The target is the protein with UniProt accession C7PEQ0.

Target sequence: MHNKIYNSFIDRKAKGIKSFAVLIDPDKVNPADIADLAAKCTAAKVDYIFLGGSLVITNHLDECVQQFKTLCDIPVVLFPGSPSQVSRYADALLYLSVISGRNPELLIGQHVLSAPAVKKSGLEVISTGYVLIDGGAPTTVSYISNTTPIPSDKDDIAMCTAMAGEMLGMKVVFMDAGSGARKPITESMISRVASQVSAPIIVGGGIRDAEKAYLNCKAGADIIVVGNAIEKETSLIKEMADAVHAAAPVLK

Starting antibody Fv, numbered sequentially along each chain: VH: EVQLVQSGAEVKKPGASVKVSCKASGYTFTSYYIHWVRQAPGQGLEWIGMINPSGGGTTYRRKFQGRVTMTADTSTSTVYMELSSLRSEDTAVYYCARDWDSQGYFDYWGQGTLVTVSS VL: DVQVTQSPSSLSASVGDRVTITCRSSQSLLHSSGKTWLSWYLHKPGKAPQLLIYEVSNRFSGVPDRFSGSGSGTDFTLTISSLQPEDFATYYCQQYSNLPLTFGQGTKVEIK

Predicted complex (target, then binder):
């Protein structure tokens, strides 16, 4: 009932069960391909569909959510790039604060503007500490957010950022190298953060193969999100999902 | 005054297609989703799908995916629903309905269009 | 899919009777905003369905006071406090919290 999606994150984390999320950018996905994509995600037992991106030029988010919700039973979680991008048919919203940055608009300012629409939507709202990590190249999110990413070798900065976010009430930590990142977040950094927060940890950006997805899970990530690699090659969905699910411990 | 006026009854053979129109008036056509709902004889109401007339985005119920196409013509304020590969089970009254404020409930309905698929 | 199931399938009543129709959903229709997204329609043969109630208990414009809705979570009720001749029809509940949108199977209210 209340917090159904957040509780699934917590329950799966408590059981050591790792989750795979496919990130869909509504500006990039061809609507004609959504049915096939939903079928592939269902067959692969994908745990979540994340919809959104750091820059949304067209306003197709709502139709994209609607299509996925009619085509499969996978929870649809909004990953908004804009405060106006709310769809009532989604299952939850990752309400992102860019806690790695010092831009007050992305820390709280845009949230003030979006809060009435978010409340009206009736969505489950998941307070999410968004931690941008340097992925080896400028990304859309680094430019749009006007923030300097945490350097890829500064594990203690990422750790302290996540700890502070959790202490301030963030329910989830999202570590992201950005869409199109040249390199993914290091396992060392994931492990350092995971050692100090109890919140579920989402890791994304630059993950291109099943082995990296598996190793990120073993380092302490709870949810692996992949967008760009799958956008280029949808056959990877099953490989990555299998690898993430294989990282789960033996139950009982 | 809000009105949704549908095209007349149609009789089709199995395997054919049917295209039903729904002309809207009395409101800003592009501001409201239009849904299609049908009722087979002796059955309840079944949702088919919806179209956003602004931009033409569509969402269809899974069982109709691949057989139904919805389009909108903003110049005539008309929505169309085409159902292909007709079967006898598709015999029904088809309604268009306006979605109040994108909430998912329907404040105004068309008069209905009977589509009969005779074997 | 969220299923909604109505009870009874039909009933017979006289003018002036109080009529109660129930609707049960396969999962909670309550959202975190506190809103619950269930509506009721009246449908007469040969006519378009008519909206009666939205958000469980809100009467649509022009709907007489004798119609009222109540309920929460998974269990909902439509009540007609004093049945009138024009109220003999089939009544449908509809959930709009999840896609696909789904209707109850209907409750036919017949003259006794």

All structures and binding outcomes here are computed predictions, not measurements.

## Candidate 1

What follows from changing VH Asp101 to Tyr in CDR-H3 and VL Trp37 to Asn in CDR-L1?

Prediction: This is a poorer predicted binder than the start, which remains the incumbent. VL Trp37 rests against target Arg88, while VH Asp101 has no consistent partner. Removing the ring beside the arginine may be costly, but the candidate cannot be placed reliably and neither change is isolated.

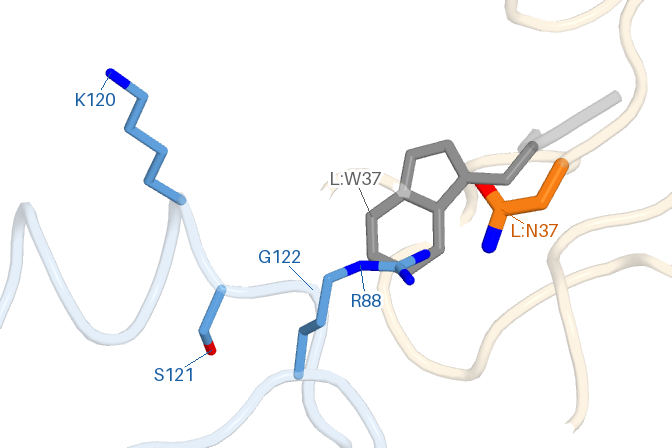
VL Trp37 to Asn is shown with the old side chain gray, the new one orange, and target Arg88, Lys120, Ser121 and Gly122 blue. The close-ups each come from a single predicted structure, whose polar contacts are dashed; some don't hold up in repeat predictions, and the text doesn't count them.

## Candidate 2

How does VL Trp37 to Glu fare alongside two CDR-L3 changes, VL Ser97 to Tyr and VL Leu101 to Thr?

Prediction: The combination is predicted to be deleterious. In the incumbent, VL Ser97 and Leu101 only graze the target around Tyr89. Glutamate could in principle pair with target Arg88, but it lacks tryptophan's broad face. Without a dependable model, the cause stays open.

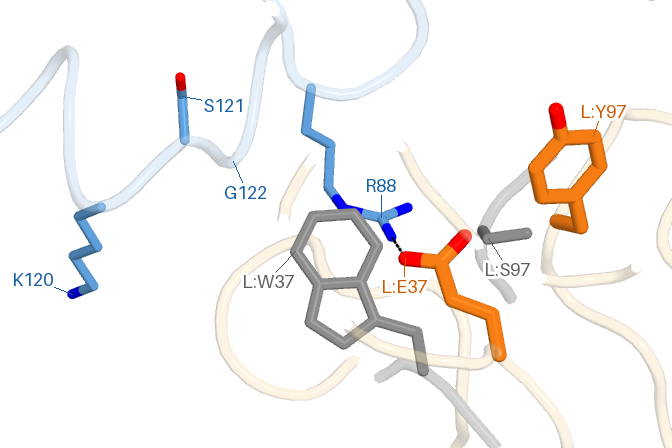
VL Trp37 to Glu and Ser97 to Tyr appear with target Arg88 and Lys120 through Gly122.

## Candidate 3

What about VH Gly57 to Ser in CDR-H2, with VL Trp37 to Tyr and VL Ser97 to Asp?

Prediction: A predicted gain makes this the incumbent, and all three changes carry forward. VH Ser57 hydrogen-bonds to target Glu63, which glycine scarcely reached. VL Tyr37 preserves the packing on target Arg88, and VL Asp97 stays peripheral. Elsewhere, VL His31 picks up target Arg88, while VH Thr59 lets go of target Gln66. The serine's bond plausibly helps, though the credit belongs to the set.

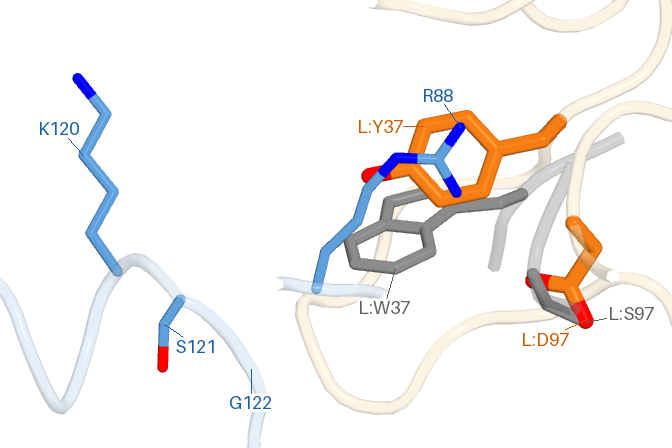
VL Trp37 to Tyr and Ser97 to Asp appear with target Arg88 and Lys120 through Gly122.

## Candidate 4

What is the effect of VH Thr59 to Tyr in CDR-H2?

Prediction: The predicted loss is large. Threonine sits against Gln67 and Thr70 on a target helix. A bulky ring may not fit there, although no reliable structure confirms a clash.

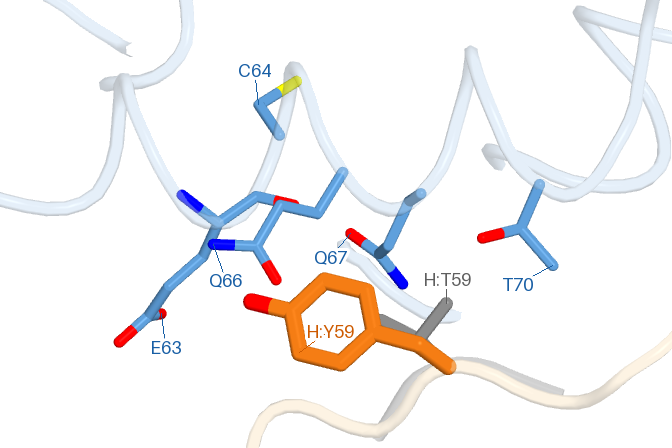
VH Thr59 to Tyr is drawn with target Glu63, Gln66, Gln67 and Thr70.

## Candidate 5

How does the design respond to VL Tyr37 to Phe?

Prediction: It becomes a far poorer predicted binder. Tyrosine lies against target Arg88, and phenylalanine, lacking only the hydroxyl, yields no trustworthy complex. Ring polarity may matter, but the incumbent's contacts show no hydrogen bond to explain the drop.

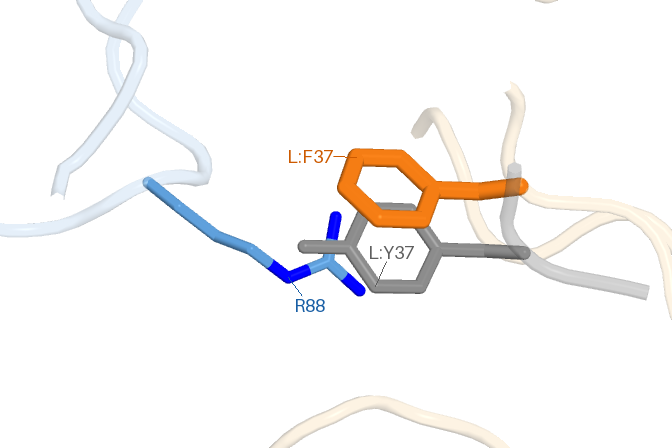
VL Tyr37 to Phe is shown with target Arg88.

## Candidate 6

What does VH Tyr33 to Phe do in CDR-H1?

Prediction: This change is predicted to be strongly deleterious. The tyrosine both packs against target Glu63 and hydrogen-bonds to it. Phenylalanine has no donor for the carboxylate, a likely explanation, though the candidate's placement is uncertain.

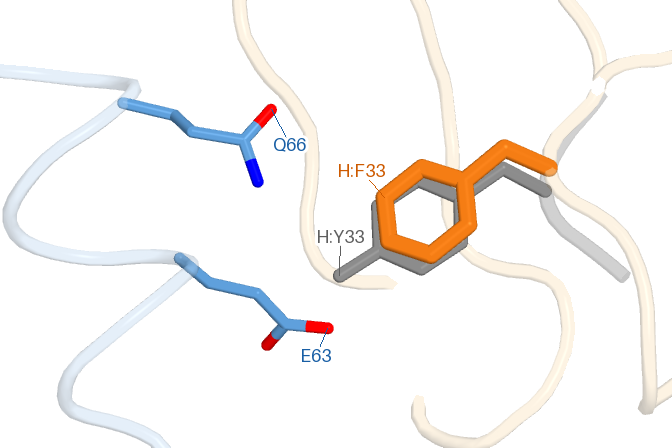
VH Tyr33 to Phe is shown with target Glu63 and Gln66.

## Candidate 7

Where does VL Tyr37 to Leu rank?

Prediction: Its predicted binding falls far below the incumbent's. No convincing bound arrangement emerges. Leucine offers target Arg88 neither a flat ring nor a polar group, and together with phenylalanine it suggests that hydrophobicity alone is insufficient here.

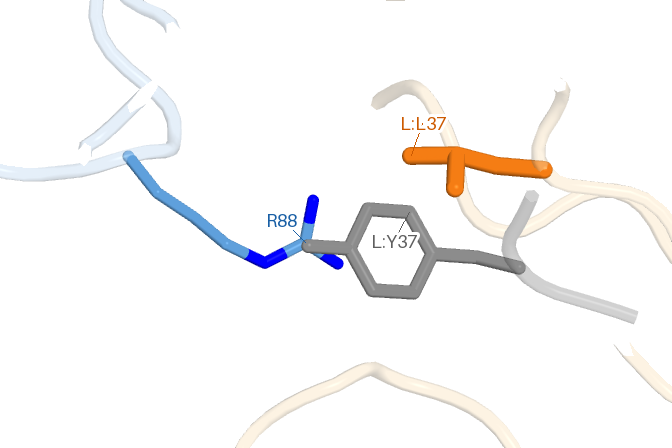
VL Tyr37 to Leu is drawn with target Arg88.

## Candidate 8

What comes of VH Ser57 to Glu?

Prediction: A large predicted loss follows. Serine's hydrogen bond to target Glu63 is traded for a negative charge near that same acid. Repulsion is a reasonable inference, but the complex is too uncertain to show it.

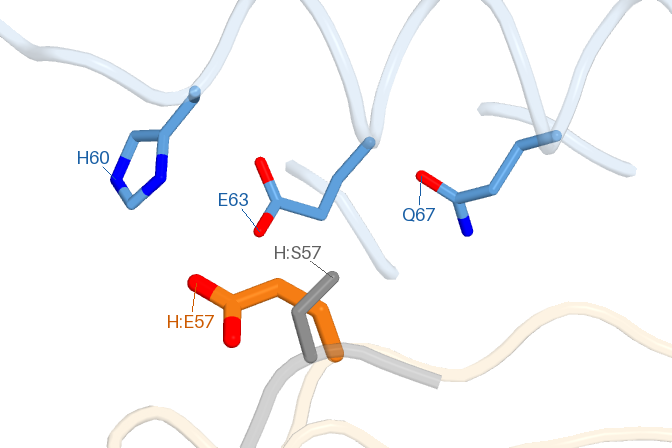
VH Ser57 to Glu appears with target His60, Glu63 and Gln67.

## Candidate 9

How does VL Ser33 to Gln in CDR-L1 compare?

Prediction: It is a better predicted binder and becomes the incumbent. Serine only brushes target Lys120 through Gly122, whereas glutamine settles against target Lys119, probably thanks to its longer reach. VH Tyr60 regains a backbone hydrogen bond to target Thr70, and VH Arg62 adds one to the backbone of target Cys72. In exchange, VL His31 loses target Arg88, and VL Ser32 loses its bond to target Gly122.

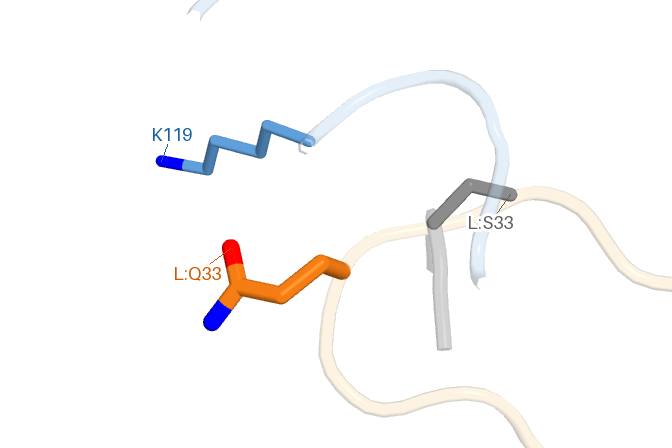
VL Ser33 to Gln is shown with target Lys119, the old binder overlaid on the new pose.

## Candidate 10

What happens when VH Asn52 to Ile in CDR-H2 accompanies VL Tyr37 to Trp?

Prediction: The pair is predicted to be highly deleterious. Isoleucine cannot keep asparagine's hydrogen bond to target Glu63, and VH Tyr33 shifts its bonding from that acid to target Asp62 and Gln66. VL Trp37 still covers target Arg88 and also meets target Ser121 and Gly122. The disturbed polar network may explain the loss, but the two changes are not separated.

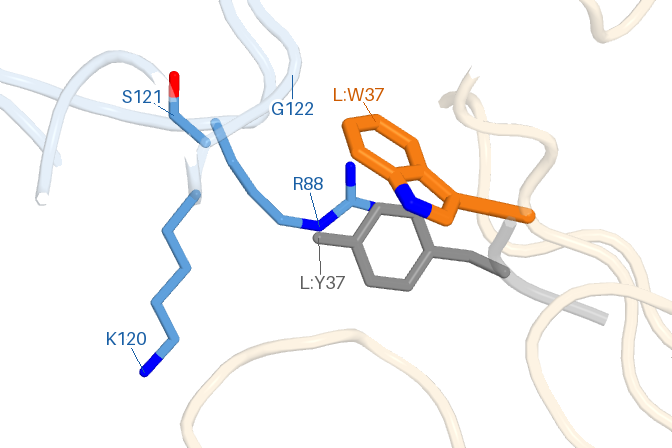
VL Tyr37 to Trp is drawn with target Arg88 and Lys120 through Gly122.

## Candidate 11

What results from VH Met50 to Trp in CDR-H2 plus VL His31 to Thr in CDR-L1?

Prediction: The result is a much poorer predicted binder. VH Trp50 keeps methionine's packing on target Gln66, adds a hydrogen bond to it and reaches target Glu63. VL Thr31 still touches target Gly122 but lacks histidine's bond to its backbone. That missing bond or tryptophan's bulk could be responsible; added contacts do not guarantee a gain.

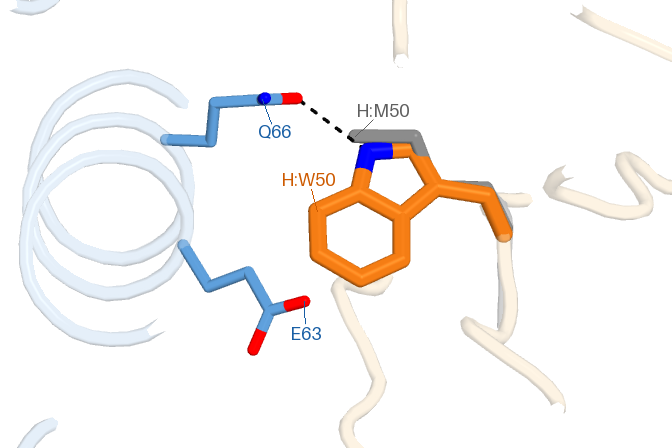
VH Met50 to Trp appears with target Glu63 and Gln66.

## Candidate 12

How does VH Met50 to His fare?

Prediction: The change is predicted to be beneficial and joins the incumbent. Histidine replaces methionine's packing against target Gln66 with a hydrogen bond, and VH Ser102 now bonds to the same glutamine. A compact polar ring seems to suit this amide.

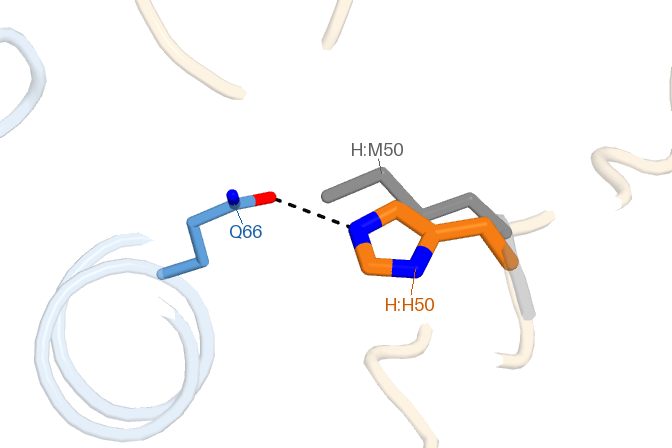
VH Met50 to His appears with target Gln66.

## Candidate 13

What do VH Asn52 to Lys and VH Ser57 to Lys do together?

Prediction: They bring a large predicted loss. Both original residues hydrogen-bond to target Glu63, and the serine also bonds to target Gln67. VH Lys52 hardly reaches the acid, while VH Lys57 merely leans on it and on target His60. Neither forms a salt bridge, suggesting that geometry matters more here than opposite charge.

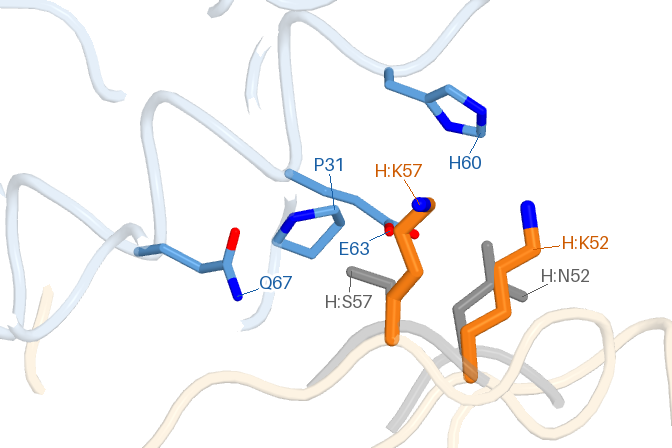
VH Asn52 to Lys and Ser57 to Lys are shown with target Pro31, His60, Glu63 and Gln67.

## Candidate 14

What is the outcome of VH Tyr33 to Arg, VH His50 to Thr and, in CDR-L3, VL Tyr96 to Arg?

Prediction: This set is predicted to be severely deleterious, so the incumbent stands. The replaced residues bond to target Glu63, Gln66 and Arg88 respectively, VL Tyr96 through its backbone. Disturbing all three sites may be too much, but with no credible placement, no single change can be blamed.

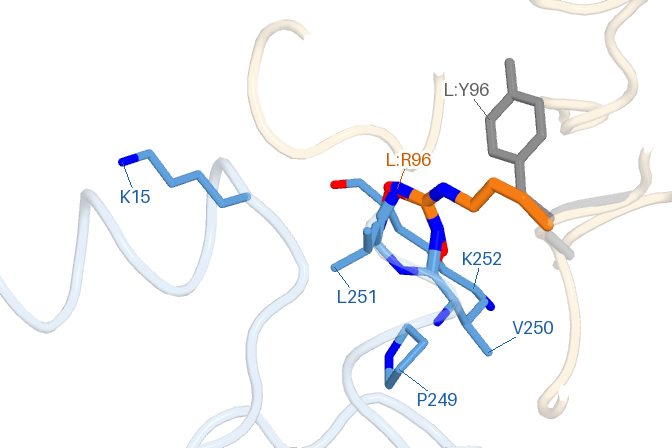
VL Tyr96 to Arg is drawn with target Lys15 and Pro249 through Lys252, the old binder overlaid on the new pose.

## What the predictions favor

Candidate 12 is the best overall, a far better predicted binder than the start, with an interface modelled at moderate confidence. It carries VH Met50 to His and Gly57 to Ser, plus VL Ser33 to Gln, Trp37 to Tyr and Ser97 to Asp.

Final sequence: VH: EVQLVQSGAEVKKPGASVKVSCKASGYTFTSYYIHWVRQAPGQGLEWIGHINPSGGSTTYRRKFQGRVTMTADTSTSTVYMELSSLRSEDTAVYYCARDWDSQGYFDYWGQGTLVTVSS VL: DVQVTQSPSSLSASVGDRVTITCRSSQSLLHSQGKTYLSWYLHKPGKAPQLLIYEVSNRFSGVPDRFSGSGSGTDFTLTISSLQPEDFATYYCQQYDNLPLTFGQGTKVEIK

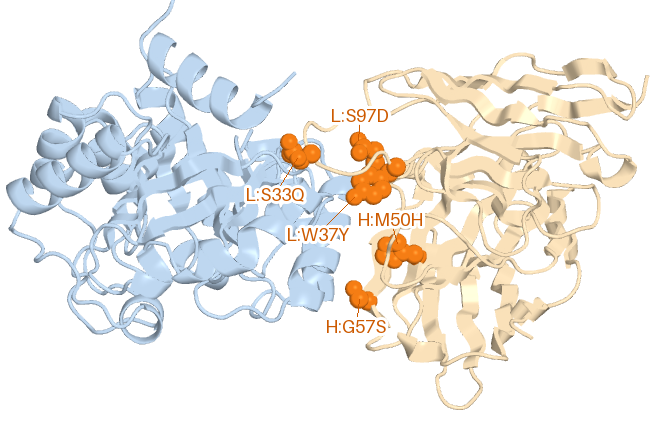
The whole final complex shows the target pale blue, the binder pale orange, and side chains that differ from the start as orange spheres.

Along the target helix, the predictions favor well-placed, uncharged hydrogen-bonding groups: VH Tyr33, Asn52 and Ser57 around target Glu63, and VH His50 and Ser102 at target Gln66. Compact VH Thr59 fits alongside, with VH Trp47 and VL Leu99 against target Thr70 and VH Arg62 in a salt bridge with target Asp73. On the VL side, they favor the polar aromatic Tyr37 at target Arg88 and the longer Gln33 at target Lys119, with VL His31 bonded to the backbone of target Gly122.

They disfavor removing the hydroxyl from VH Tyr33 or VL Tyr37, leucine at VL 37, a bulky ring at VH 59, and an acid at VH 57. Judging only from combined changes, long basic side chains are also poor substitutes for the polar groups around target Glu63.